Client: How does a nanobody grip a helical surface where greasy side chains, exposed backbone and charges lie side by side? My target is an XRE family transcriptional regulator from Haliangium ochraceum.

Target: MSRELATTIGNAVRDGRKAFGLTQEQAAERLDICVDYYGRVERGIAIPSVSMLRRLAVAFGLDGNVLLGLSDADLDTSA

Starting nanobody: DVQLQASGGGSVQAGGSLRLSCVASQNISSIEVMGWYRQVPGSQRERVALILDDLTAYAGSVEGRFTISRDNAKNSIYLQMNNLKPEDSAVYYCRAFADGSYWGQGTQVTVSS

Predicted structure:
Amino acid sequence: MSRELATTIGNAVRDGRKAFGLTQEQAAERLDICVDYYGRVERGIAIPSVSMLRRLAVAFGLDGNVLLGLSDADLDTSA
Amino acid sequence: DVQLQASGGGSVQAGGSLRLSCVASQNISSIEVMGWYRQVPGSQRERVALILDDLTAYAGSVEGRFTISRDNAKNSIYLQMNNLKPEDSAVYYCRAFADGSYWGQGTQVTVSS
């Protein structure tokens, strides 16, 4: 259920942070949130709100579909 | 609403260099993350390089060969591509992460062996 989604989000966020060479402390500071909370997001323990998810995506240049584990086929609604 | 204009593509032999440019319609100093993506026909766009203020991130396949840079005074980002290989051939797109995601039009890079 939500644990698999939380793990998918956490992995994408961790990869985004590591790609820039940031520590969890530096990433939490940039987002102005607690490092303990940030770490729980990366580990898939905390599920970020929709607002926080958007902030994470913008902060590290992450695609929404990558964060949610969706393929282009899942998102293509063009007729 | 951010409009992006990419340029600098072309044909080059393997081992050569190209520099791509992307000019934004608005001041980019407030845009934290921008980057370059590429796409080969029949495949998804793949991330090539991102820049977050003065921090950079690269795909493993281009690390050490490509350099992304940012010039806020010119409202531009660049991709210096050195030691080009045939597998680098693709349409390259610039992207900005602002209040949404914005893409430029593609510029073709063709590397012949």

Consultant: It has to cover the greasy parts while leaving buried polar groups with partners. All the structures and binding outcomes we discuss are computed predictions, not measurements. Numbering runs sequentially along each chain, not by an antibody scheme, and every change is in the binder.

Initially, the binder's CDR2 loop sets L50, L52, L55 and A57 against the target's A19, F20, L22 and R30. Binder V33 in CDR1 and F97 in CDR3 cover target G61. Binder D53 and R95 form salt bridges with target R30 and D63, respectively.

Client: Suppose someone swaps in V33Q+G100Y. Is that an upgrade for binding?

Consultant: No, a predicted downgrade. Binder V33 rests on target G61, and G100 in CDR3 only grazes target R54. The mutant has no reliable placement, so its contacts are unknown. Both new side chains are larger, which may cause crowding. We keep the starting design.

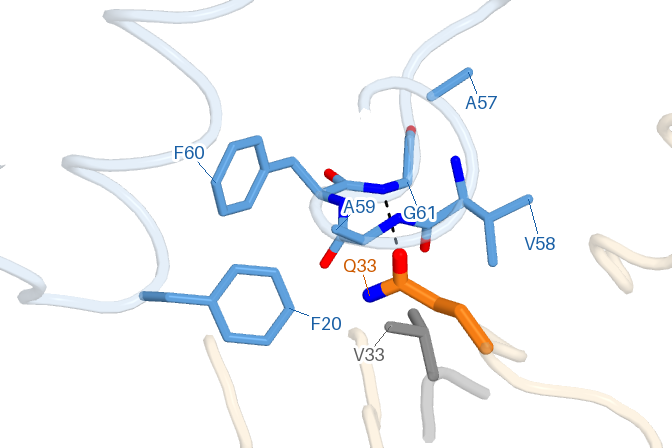
V33Q near target F20 and G61, with the old side chain gray, the new one orange and target residues blue. Here and below, any dashes link polar atoms that lie close in one sampled model; only those that persist from model to model count as bonds in the text.

Client: If V33M+L52W is made, does binding suffer?

Consultant: Yes, predicted binding suffers. Binder L52 lies against target F20 and R30, and V33 against G61, but the mutant finds no dependable fit. Both replacements are hydrophobic, so greasiness alone seems insufficient; shape probably matters too.

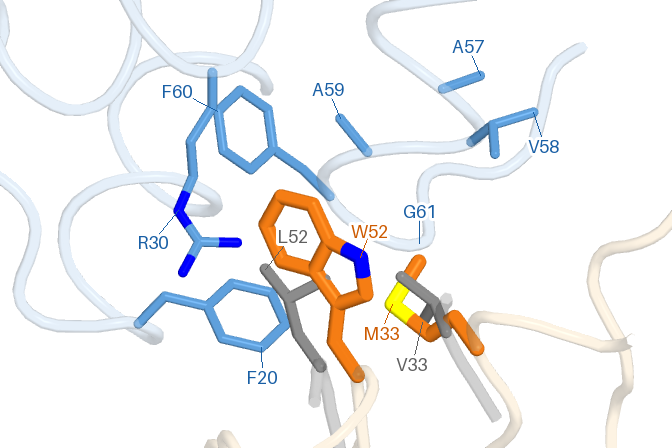
V33M+L52W near target F20, R30 and G61.

Client: Does V33D+I51L reduce the binder's hold on the target?

Consultant: Yes, the predicted hold is greatly reduced, and the docking becomes uncertain. Binder I51 in CDR2 only brushes target F20. I suspect the aspartate more, since burying a carboxylate against target G61 would be costly, but the changes aren't separated.

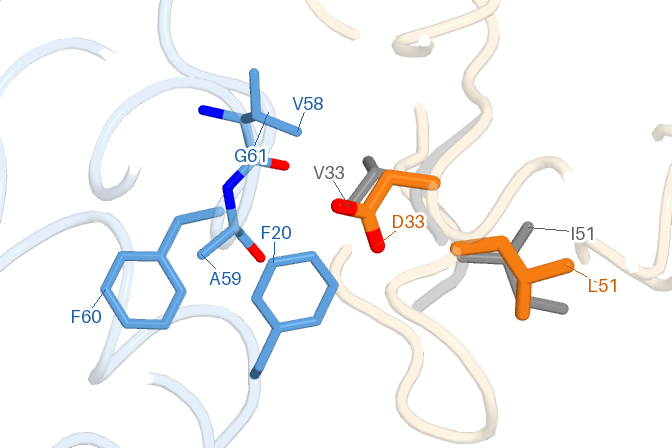
V33D+I51L laid onto the earlier design's pose, near target F20 and G61.

Client: Judge the E32D+L52P mutant: does binding drop?

Consultant: Yes, it drops sharply in the prediction, with no trustworthy arrangement. Binder E32 in CDR1 has no lasting contact to lose. Proline, however, removes the leucine that covers target F20 and R30 and constrains the backbone, possibly distorting CDR2.

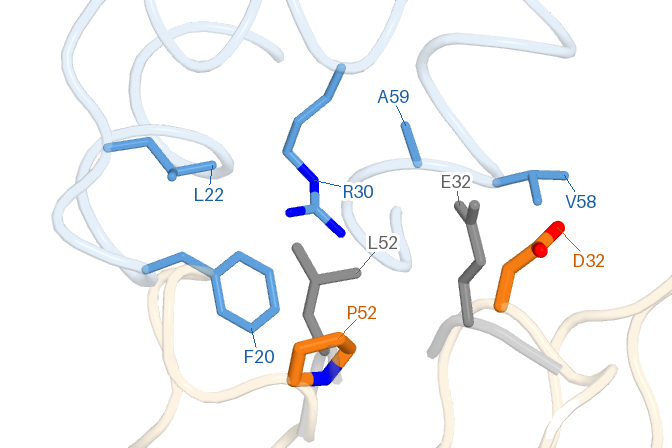
E32D+L52P laid onto the earlier design's pose, near target F20 and R30.

Client: With L55R+A57N, is binding tightened or loosened?

Consultant: Greatly tightened, by the look of the prediction. Binder L55 simply leans on target L22. Arginine keeps that contact, reaches target F20 and hydrogen bonds to the backbone of F20 and G21. Binder N57 gives up alanine's contact with F20, but stays against target A19 and bonds to its backbone. Binder E32 also gains a salt bridge with target R30.

Satisfying exposed backbone plausibly outweighs placing R55 near the like-charged R30. Both changes carry forward in the best design so far.

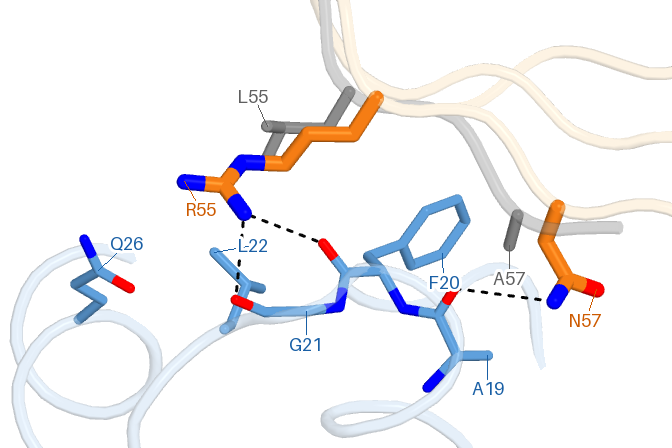
L55R+A57N near target A19, F20, G21 and L22.

Client: Suppose D53E+F97Y is present. Does this become a poorer binder?

Consultant: Yes, a much poorer one, as modelled. Binder E53 preserves the bridge to target R30. F97 now lies across target V58 and G61; tyrosine adds a hydrogen bond to G61's backbone but loses V58. Binder N57 also loses its bond to target A19. The hydroxyl may buy its bond by shifting a well-seated ring.

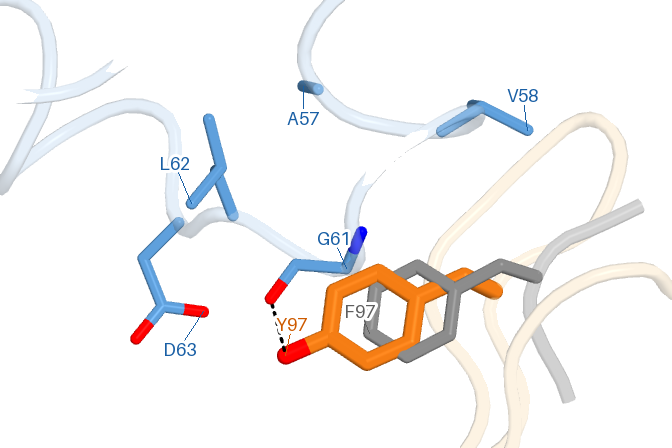
F97Y near target V58, G61 and D63.

Client: Say someone swaps in R55W+F97Y. Is that an upgrade?

Consultant: No, a large predicted downgrade, without a credible binding position. Tryptophan cannot reproduce binder R55's bonding to the target backbone at F20 and G21. Tyrosine again alters the ring over target V58 and G61, so either change could be responsible.

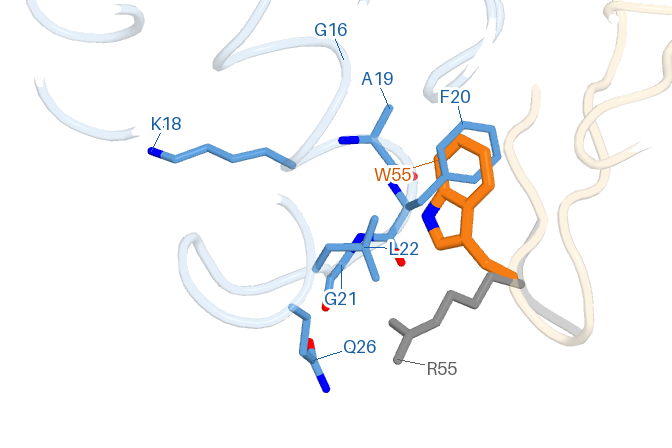
R55W laid onto the earlier design's pose, near target F20, G21 and L22.

Client: If we make R55K+F97Y, does binding suffer?

Consultant: Yes, it is predicted to suffer badly, and the placement is unresolved. Lysine keeps the charge but lacks arginine's broad, flat hydrogen-bonding group for the target backbone at F20 and G21. With F97Y present again, though, this doesn't show that lysine itself is unacceptable.

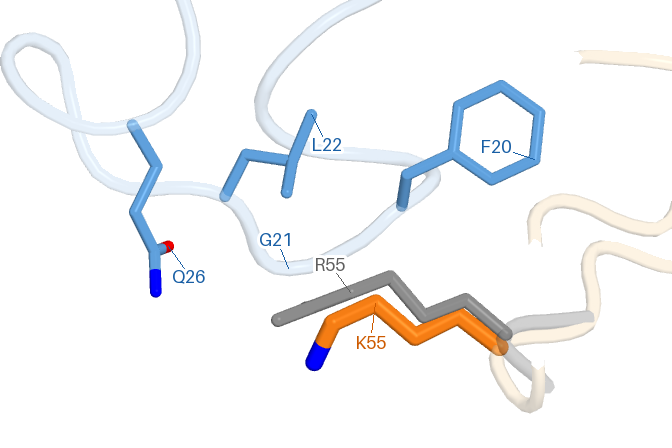
R55K near target F20, G21 and L22.

Client: Does L50F+L52N weaken the hold?

Consultant: Yes, the computed hold is far weaker, with no settled docking. Both binder leucines sit against target F20. One becomes bulkier and the other polar, which could spoil the fit around that ring and its shielding from water.

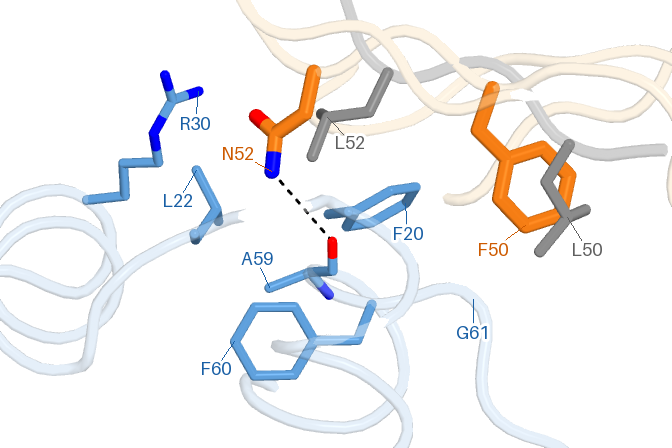
L50F+L52N near target F20 and R30.

Client: Judge L50F+F97W: does binding drop?

Consultant: Yes, predicted binding drops steeply. Binder L50 meets target F20, while F97 covers target V58 and G61. The enlarged side chains yield no convincing complex, perhaps because there is little spare room at one or both spots.

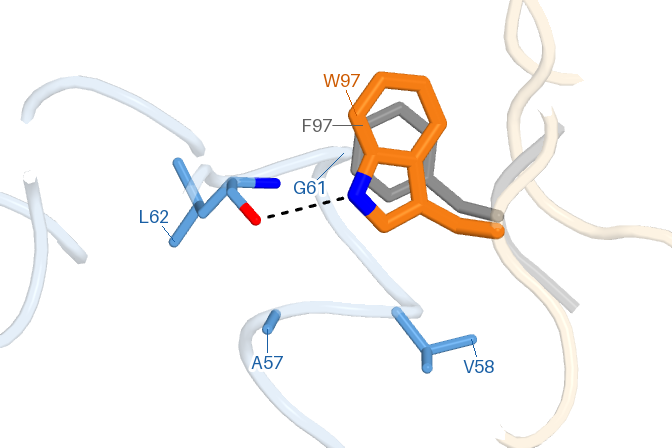
F97W near target V58 and G61.

Client: With R55L+N57S, is binding tightened or loosened?

Consultant: Loosened, going by the prediction. Binder L55 still touches target F20 and L22, and S57 touches A19 and F20. But the hydrogen bonds from both positions to the target backbone disappear, as does binder E32's bridge to target R30. Contact alone apparently doesn't replace those polar interactions.

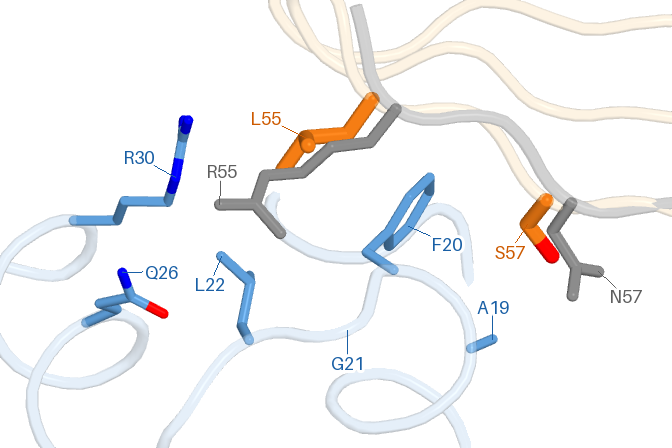
R55L+N57S near target A19, F20, G21 and L22.

Client: Suppose L52Q+F97L is present. Is the binder poorer?

Consultant: Yes, it is expected to be far poorer, and its position is uncertain. Glutamine brings an amide to where binder L52 meets target F20 and R30. Leucine removes the flat ring over target V58 and G61. Both plausibly erode the nonpolar fit.

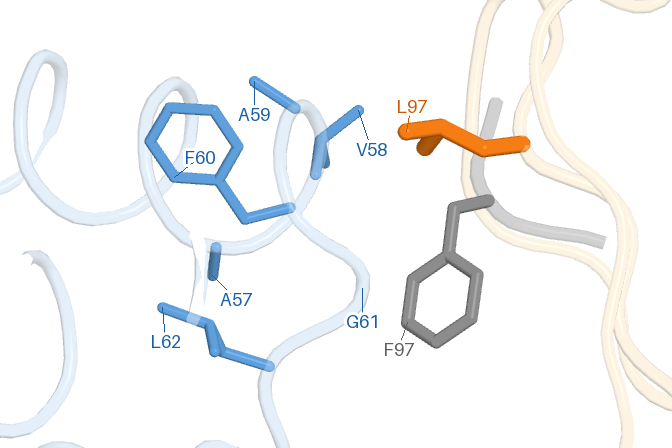
F97L near target V58 and G61.

Client: Suppose someone swaps in D53E+N57T. An upgrade?

Consultant: No, more of a wash in the prediction, so we don't adopt it. Binder E53 still pairs with target R30. T57 loses the bond to target A19's backbone but touches both A19 and F20. That bond looks dispensable, and the tolerance of D53E here points toward tyrosine as the trouble in D53E+F97Y.

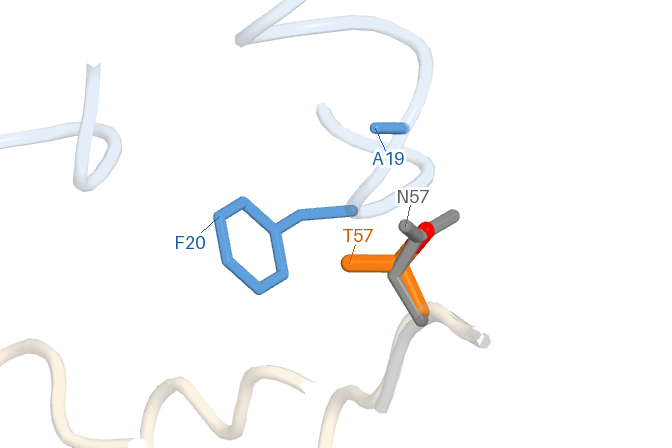
N57T near target A19 and F20.

Client: If S29P+E32N is made, does binding suffer?

Consultant: No, predicted binding actually improves, and this becomes the best design so far. Binder position 29 in CDR1 has no stable target contact before or after, and N32 gives up the salt bridge to target R30. The contacts don't explain the gain. Proline might stiffen the loop, but that is conjecture.

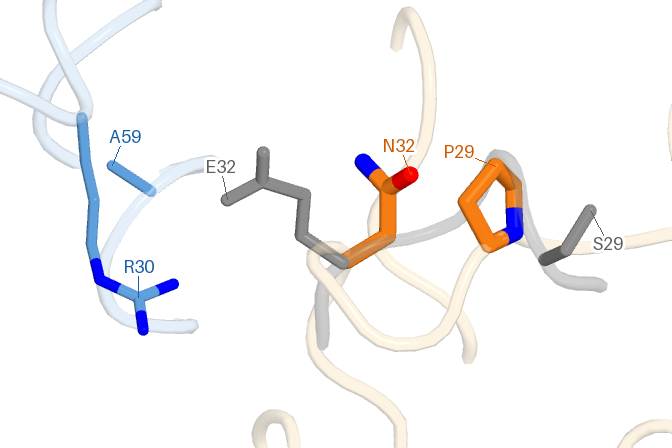
S29P+E32N with target R30 and A59.

Client: Does R95K+F97T reduce the hold?

Consultant: Yes, the modelled hold is much reduced. In CDR3, binder R95 pairs with target D63, whereas the shorter lysine loses that bridge and merely skims target G61. T97 keeps target V58 but leaves G61. Retaining a positive charge seems insufficient, although the missing ring could matter just as much.

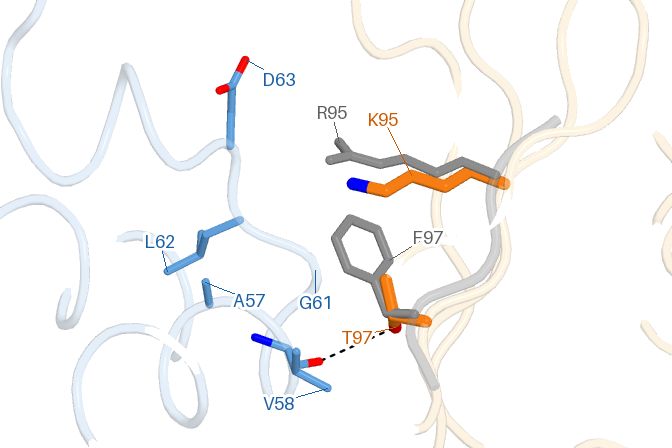
R95K+F97T near target V58, G61 and D63.

Client: Judge L52E+G100E: does binding drop?

Consultant: Yes, it falls heavily in the prediction. Glutamates might seem suited to the target's R30 and R54, near binder L52 and G100, yet no reliable complex emerges. One likely cost is replacing the leucine against target F20 with a charge that prefers water.

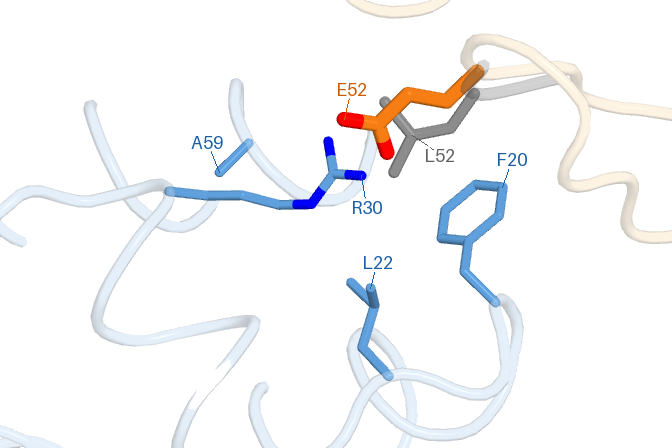
L52E laid onto the earlier design's pose, near target F20 and R30.

Client: With V33A+G100V, is binding tightened or loosened?

Consultant: Greatly loosened, according to the prediction, with no clear docking. Binder V33 now nestles against target F20, F60 and G61, where alanine could leave a gap. Valine at binder position 100, beside target R54, could also restrict a backbone that glycine leaves flexible.

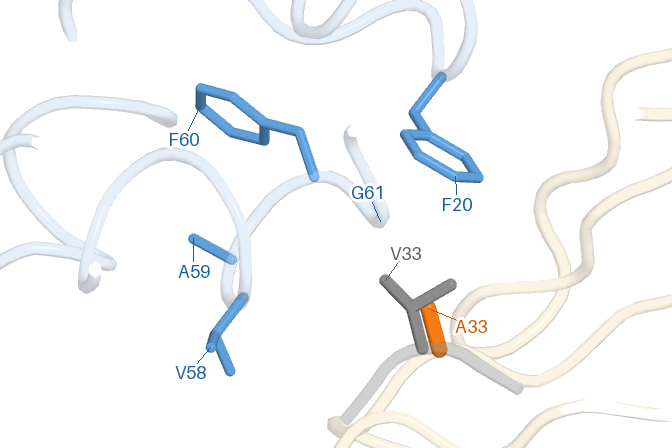
V33A near target F20, F60 and G61.

Client: Suppose T56S+A98V is present. Is this a poorer binder?

Consultant: No, a better one in the prediction, and both changes join the best design so far. In CDR2, binder T56 grazes target A19, while serine grazes F20 as well. In CDR3, V98 loses alanine's faint contact with target V58. Its neighbour D99, however, gains a salt bridge with target R54. A small loop adjustment may explain the benefit, though neither change can take sole credit.

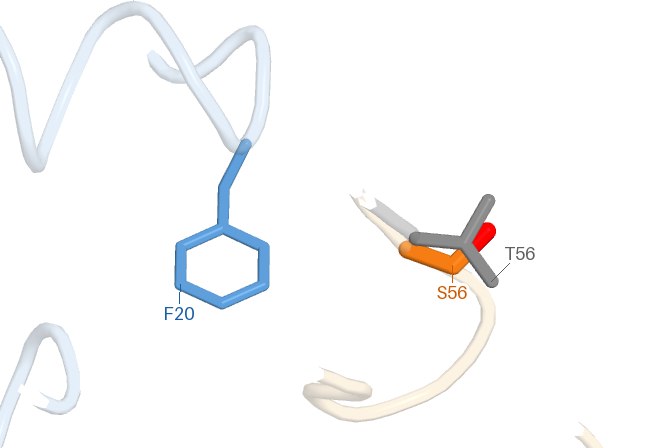
T56S near target F20.

Client: Say someone swaps in V33T+S56T. Is that an upgrade?

Consultant: No, a large predicted downgrade. Binder T33 makes a backbone-to-backbone hydrogen bond with target V58 and bonds to the backbone of A59 and G61, but loses valine's contacts with F20 and F60. Position 56 stays in light contact with target A19 and F20. Binder N57 regains its bond to A19 but leaves F20, and L52 comes off target R30. The added bonds apparently cannot pay for the lost nonpolar fit.

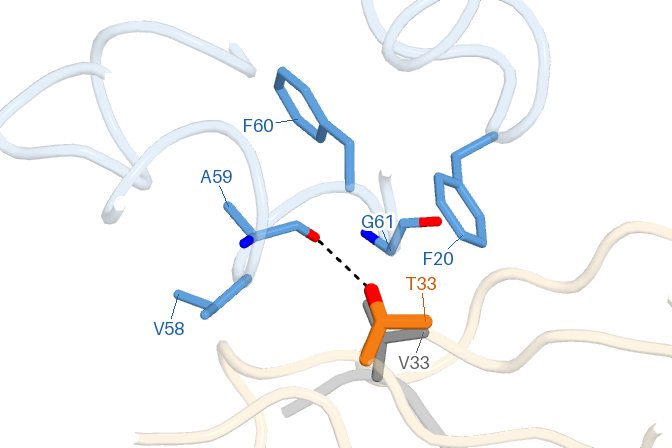
V33T near target F20, V58, A59, F60 and G61.

Client: Which design comes out best overall?

Consultant: The one carrying S29P+E32N+L55R+T56S+A57N+A98V. It is predicted to bind far better than the start, with a confidently modelled interface.

Final nanobody: DVQLQASGGGSVQAGGSLRLSCVASQNIPSINVMGWYRQVPGSQRERVALILDDRSNYAGSVEGRFTISRDNAKNSIYLQMNNLKPEDSAVYYCRAFVDGSYWGQGTQVTVSS

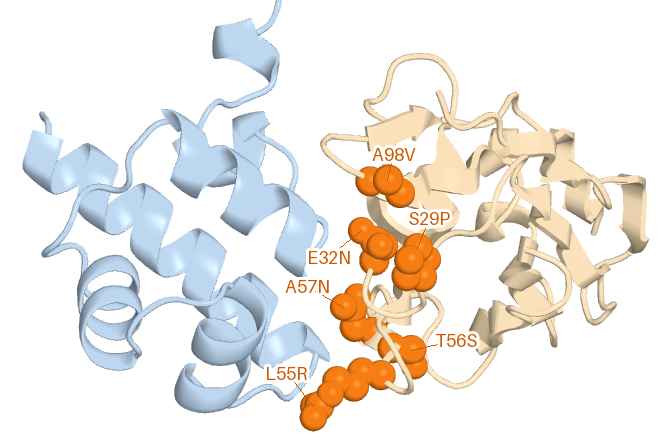
The whole final complex, with the target pale blue, the binder pale orange and side chains that differ from the start as orange spheres.

Client: What does this target want from a binder?

Consultant: The predictions favor a closely fitted nonpolar centre: binder V33, L50 and L52 around target F20, with V33 also reaching F60 and G61, and phenylalanine at binder position 97 over target V58 and G61.

Around that, they favor arginine at binder position 55 to bond to the target backbone at F20 and G21, an acid at 53 for target R30, R95 for target D63, and D99 for target R54. Binder position 57 appears to accept asparagine or threonine against target A19.

They disfavor making the centre bulkier, smaller or more polar, even for extra hydrogen bonds. Since the changes come in pairs, each individual preference is an inference, but every mutant altering binder position 33, 50, 52 or 97 is predicted to bind less well.